Client: This site mixes greasy side chains, charged lysines and backbone groups that need partners once water is displaced. How does an antibody satisfy all three? The target is a nuclear transport factor 2 family protein from Bacillaceae.

Target sequence: MKWKTTLGILFTSVFLLAACGNNDKADKSTPKTTEKQTETATSNNTVKTDKPSLKEVKNIPADEKKALLAVTNQYIKAFNEKNLDAYMATISKNPSSFKYEEEKAYTKKVFETMNIIMKPLKIAVIGYKTGNANVYLELKTIVTEKGEHAVRTTRQINTYQKEDGNWKLTSIMAMETK

Starting antibody Fv: VH: QVQLQESGAEVMKPGASVKISCKATGYSLKNHYIEWVKQRPGHGLEWIGEIYPRVDMTYYNEKFKGKATFTADTSSNTAYMQLSSLTSEDSAVYYCAREHEFIDYWGQGTTLTVSS VL: DIELTQSPATLSVTPGDSVSLSCRASQSISNLLHWYQQKSHESPRLLIKYASTLDSGIPSRFSGSGSGTDFTLSINSVETEDFGMYFCQQNNILHSTFGGGTKLEIK

Consultant: Every structure and binding change here is computed, not measured. Antibody residues carry HC for heavy chain or LC for light chain; all others are the target's. Numbering is sequential along each chain. Each mutant is compared with the parent, the best design so far.

Client: What do HC Y52V, V55Q and Y59F do in CDR-H2?

Consultant: They are predicted to impair binding severely. In the parent, HC Tyr52 lies against Pro120 and Ile123, HC Val55 against Asn73 and Ile123, and HC Tyr59 against Lys119. The mutant cannot be placed reliably, so no single swap can be blamed.

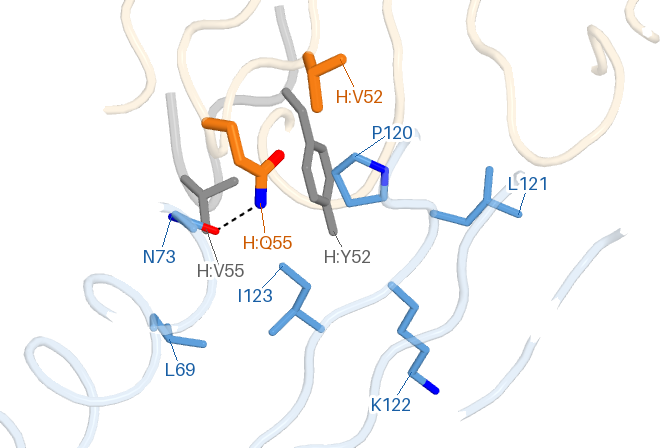
HC V55Q and Y52V near Asn73, Pro120 and Ile123, with old side chains gray, new ones orange and target residues blue. The close-ups each come from a single predicted structure, whose polar contacts are dashed; the text counts only contacts that most of the models share.

Client: And LC N92I with L94V, in CDR-L3?

Consultant: Predicted binding is improved, and this becomes the parent. LC Ile92 keeps the asparagine's contact with Val151 and adds His149. LC Val94 only grazes Ile117 and Ile142, whereas leucine rested on Ile117 and Lys119. The antibody also shifts, letting HC Tyr52 hydrogen-bond to the Leu121 backbone. A nonpolar neighbor may suit Val151, but neither swap is tested alone.

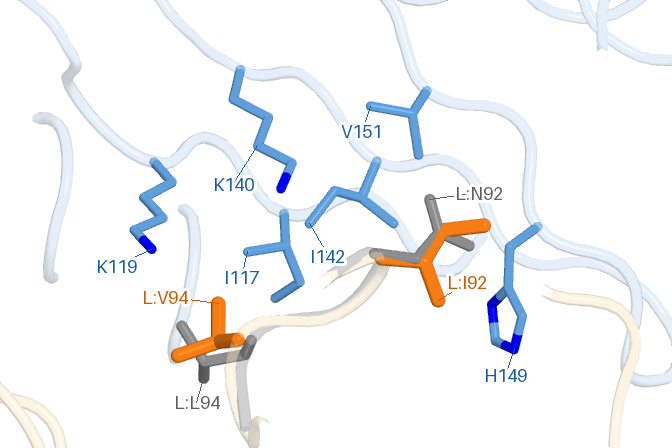
LC N92I and L94V near Ile117, His149 and Val151, with the old binder overlaid on the new pose.

Client: What about HC Y33G, in CDR-H1, with HC Y52L?

Consultant: The pair is computed to be highly unfavorable. The parent's tyrosines cover Lys119, Pro120 and Ile123, and both hydrogen-bond to the target backbone. Glycine and leucine offer neither ring nor hydroxyl, which may explain why no dependable binding arrangement emerges.

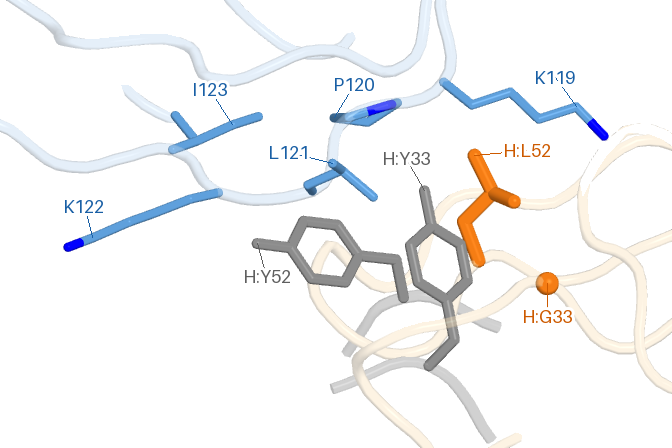
HC Y33G and Y52L beside the stretch from Lys119 to Ile123.

Client: How does HC Y52E fare with HC E101S, in CDR-H3?

Consultant: Predicted binding is sharply reduced, and the mutant's placement is uncertain. HC Glu101 has no persistent contact to lose. Putting a charge where HC Tyr52 meets nonpolar Pro120 and Ile123 is the likelier cost, though the swaps are not separated.

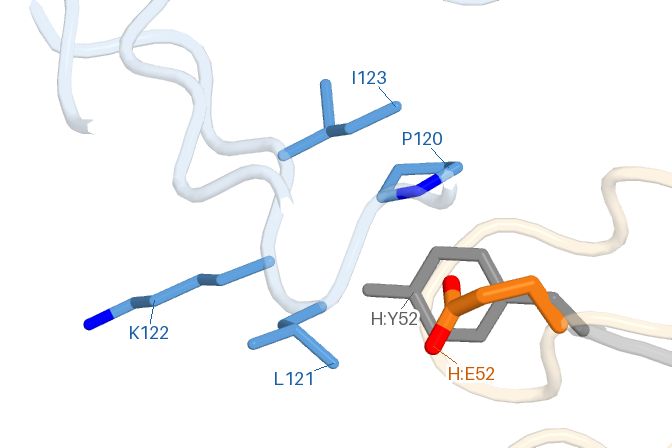
HC Y52E near Pro120, Leu121 and Ile123.

Client: What happens with HC R54L, in CDR-H2?

Consultant: It is predicted to improve binding and is carried forward. Arginine forms a salt bridge with Glu56 and a hydrogen bond to the Ile123 backbone, but sits near positive Lys65. Leucine instead nestles against Leu69 and Ile123. The antibody shifts: HC Asn31 meets Lys122 and bonds to the Ile123 backbone, while HC Glu99 loses its salt bridge to Lys119. Nonpolar contact and relief from repulsion plausibly outweigh the losses.

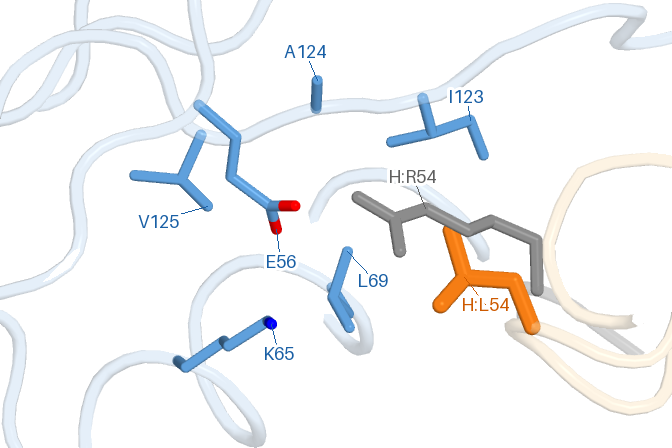
HC R54L among Glu56, Lys65, Leu69 and Ile123.

Client: And HC Y52V with HC E99R, in CDR-H3?

Consultant: Together they are predicted to impair binding greatly, leaving no trustworthy structure. Valine probably cannot span Pro120, Leu121 and Ile123 as the tyrosine does. HC Glu99 lies at the edge of Lys119, so reversing its charge might add repulsion.

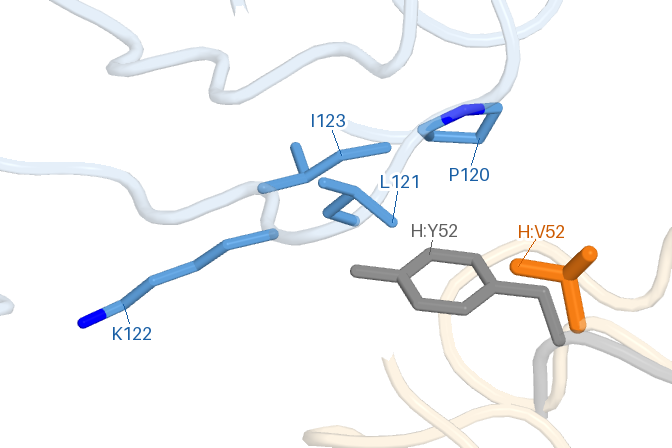
HC Y52V near Pro120 through Ile123, with the mutant overlaid on the earlier design's pose.

Client: What does HC Y59H do?

Consultant: This CDR-H2 swap is computed to be favorable and joins the parent. Tyrosine only brushes Asn80, Lys119 and Pro120, and histidine brushes just Lys119. The salt bridge from HC Glu99 to Lys119 returns, so the smaller ring may help indirectly by leaving room around the lysine.

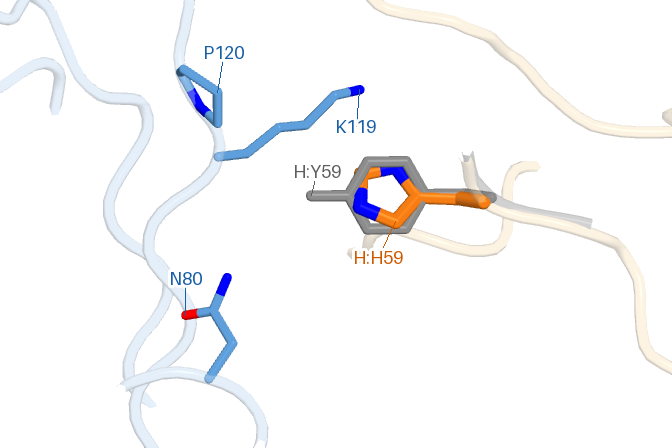
HC Y59H beside Asn80, Lys119 and Pro120.

Client: How about HC Y33L alone?

Consultant: Predicted binding is greatly reduced. HC Tyr33 rests on Lys119 and Pro120 and hydrogen-bonds to the Pro120 backbone. Leucine merely skims that stretch and has no hydroxyl. New hydrogen bonds from HC His100 to Glu138 and HC Glu101 to Thr153 evidently do not compensate. Being hydrophobic seems insufficient here.

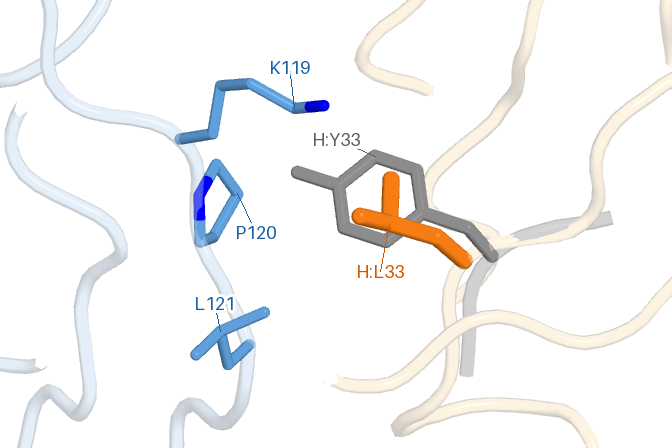
HC Y33L facing Lys119, Pro120 and Leu121.

Client: And HC Y52G with M57F, both in CDR-H2?

Consultant: That mutant is computed to be strongly unfavorable. Glycine gives up the tyrosine's contacts, while HC Phe57 keeps methionine's contact with Pro120 but loses Ile76. HC Asn31 and HC Leu54 also lose their hold on Ile123, suggesting that the disturbance spreads to neighbors.

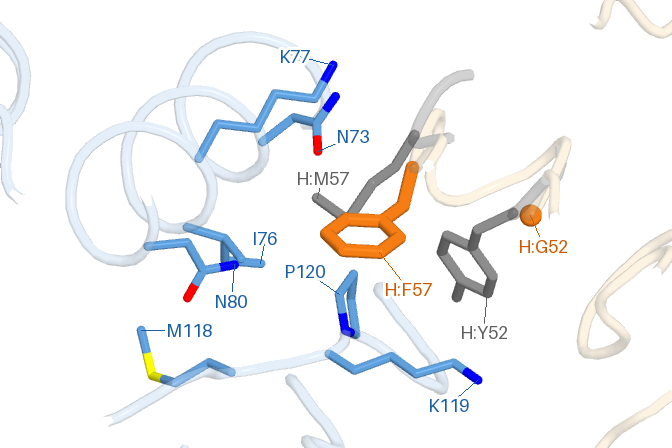
HC M57F and Y52G near Asn73, Ile76 and Pro120.

Client: What comes of LC I92F?

Consultant: Predicted binding is essentially unchanged, so isoleucine stays. Either side chain lies against His149 and Val151. Contacts gained elsewhere with Lys119 and Ile142 may offset those lost along Leu121 to Ile123.

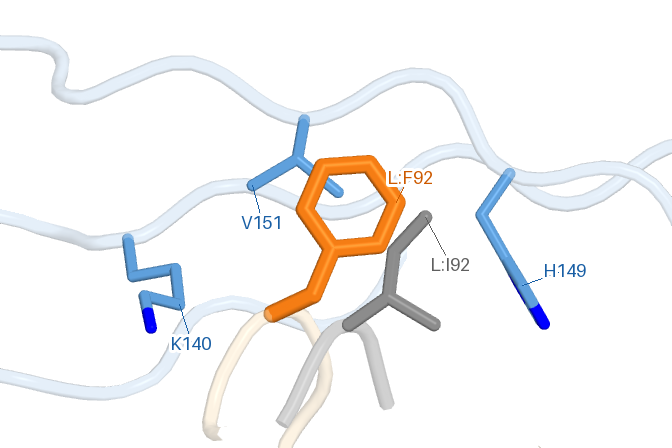
LC I92F beside Lys140, His149 and Val151.

Client: What about HC Y52F and E101Q with LC N91D, in CDR-L3?

Consultant: The combination is predicted to impair binding. HC Phe52 still covers Pro120, Leu121 and Ile123 but loses the hydrogen bond to the Ile123 backbone. HC Gln101 picks up Leu121, and LC Asp91 retains the bond from its own backbone to Lys140. The missing hydroxyl is a reasonable suspect, though the other swaps may contribute.

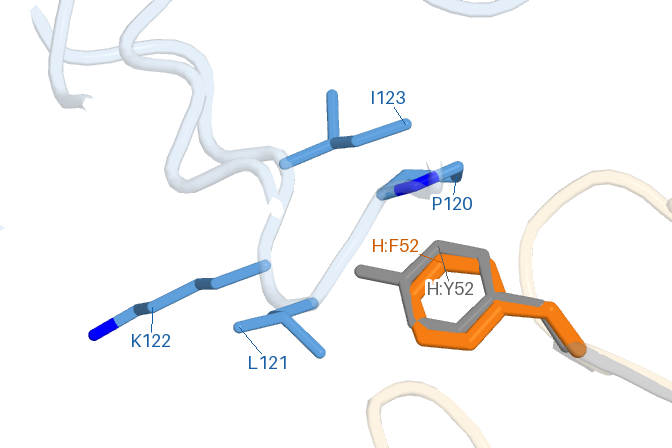
HC Y52F alongside Pro120 through Ile123.

Client: And HC Y52W?

Consultant: Predicted binding is reduced. Tryptophan covers the tyrosine's surface and adds Lys122, yet lacks its bond to the Ile123 backbone. HC Asn31 loses its own bond there, and HC Val55 slips off Ile123. The larger ring may displace its neighbors.

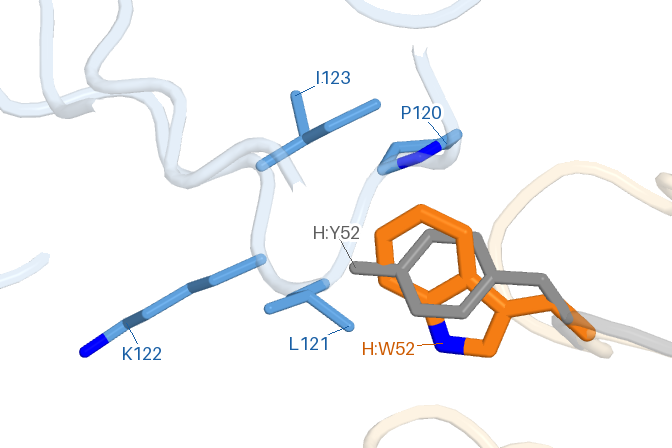
HC Y52W near Pro120, Leu121, Lys122 and Ile123.

Client: What does LC Y50D do in CDR-L2?

Consultant: It leaves predicted binding about the same and is not kept. Neither side chain has a lasting contact with the target, which probably explains why so different a chemistry is tolerated.

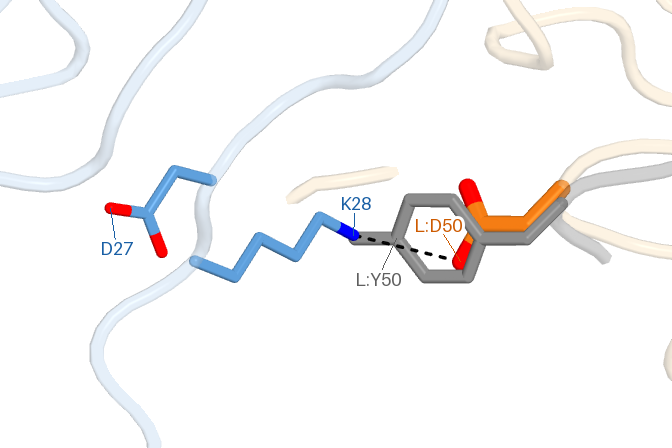
LC Y50D with the target's Asp27 and Lys28.

Client: How do HC F102V, LC L32Y and LC S96F fare together?

Consultant: They are predicted to improve binding, and all enter the parent. In CDR-L1, LC Tyr32 settles against Val151, which leucine only grazed. In CDR-L3, LC Phe96 just reaches Lys119, whereas serine had no stable contact. HC position 102, in CDR-H3, engages the target with neither residue, and the HC Glu99 salt bridge to Lys119 is lost. Better coverage of Val151 may help, but the credit cannot be divided.

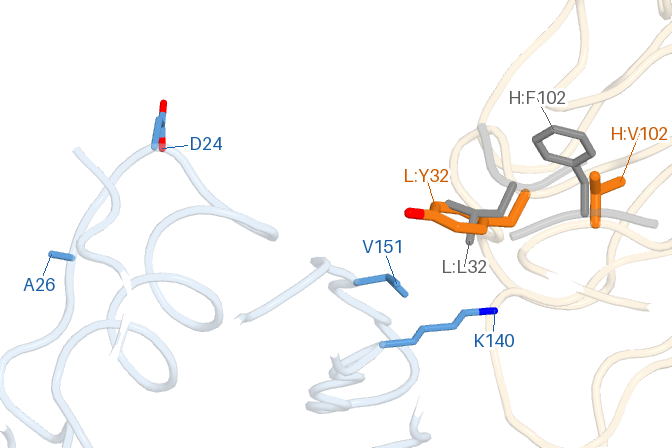
LC L32Y and HC F102V with the target's Asp24, Ala26, Lys140 and Val151.

Client: And LC I92V?

Consultant: Predicted binding is about unchanged, and the parent stands. The shorter valine keeps His149 but loses Val151, perhaps cheaply because LC Tyr32 now covers that residue.

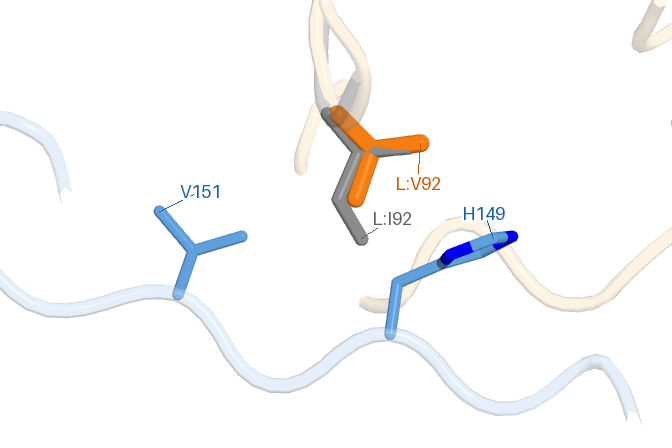
LC I92V beside His149 and Val151.

Client: What about HC Y52L alone?

Consultant: It is computed to be very unfavorable. Leucine holds Pro120 but loses Leu121, Ile123 and the backbone hydrogen bond. HC Asn31 also releases Lys122 and Ile123, and HC Glu101 leaves Leu121, although the HC Glu99 salt bridge returns. With no accompanying swap, this points to the tyrosine's reach and hydroxyl as supports for the surrounding interface.

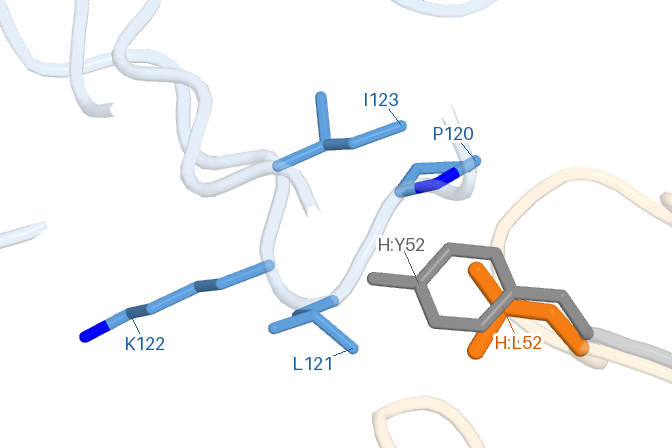
HC Y52L facing Pro120 through Ile123.

Client: Which design comes out best overall?

Consultant: The one with HC R54L, Y59H and F102V and LC L32Y, N92I, L94V and S96F. Its predicted binding is greatly improved over the start, and its interface is modelled with confidence.

Final sequence: VH: QVQLQESGAEVMKPGASVKISCKATGYSLKNHYIEWVKQRPGHGLEWIGEIYPLVDMTHYNEKFKGKATFTADTSSNTAYMQLSSLTSEDSAVYYCAREHEVIDYWGQGTTLTVSS VL: DIELTQSPATLSVTPGDSVSLSCRASQSISNYLHWYQQKSHESPRLLIKYASTLDSGIPSRFSGSGSGTDFTLSINSVETEDFGMYFCQQNIIVHFTFGGGTKLEIK

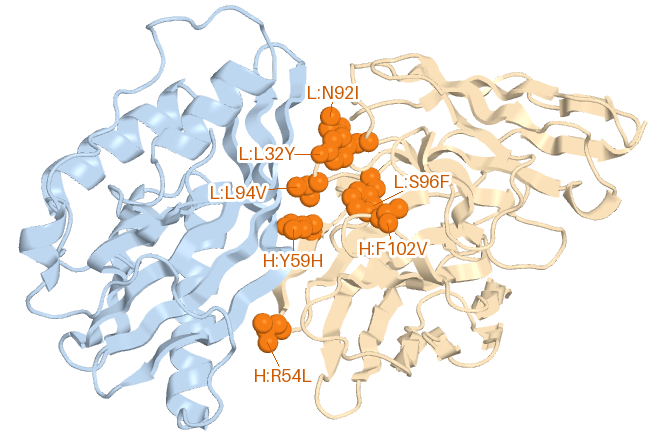
The whole final complex, with the target pale blue, the binder pale orange and side chains that differ from the start as orange spheres.

Client: So what does this target want from a binder?

Consultant: The predictions favor HC Tyr33 and HC Tyr52, whose rings cover the strand from Lys119 to Ile123 while they hydrogen-bond to its backbone, joined by HC Asn31. Beside them, nonpolar HC Leu54, Val55 and Met57 cover Leu69, Ile76 and Ile123. Lys119 pairs with acidic HC Glu50, and histidine is preferred to tyrosine nearby at HC position 59.

Around His149 and Val151, the favored design offers LC Tyr32 and a hydrophobic residue at LC position 92, where size matters little. The predictions argue against arginine near Lys65 and, above all, against replacing HC Tyr33 or HC Tyr52. Every mutant lacking either has reduced predicted binding, even when another aromatic ring stands in.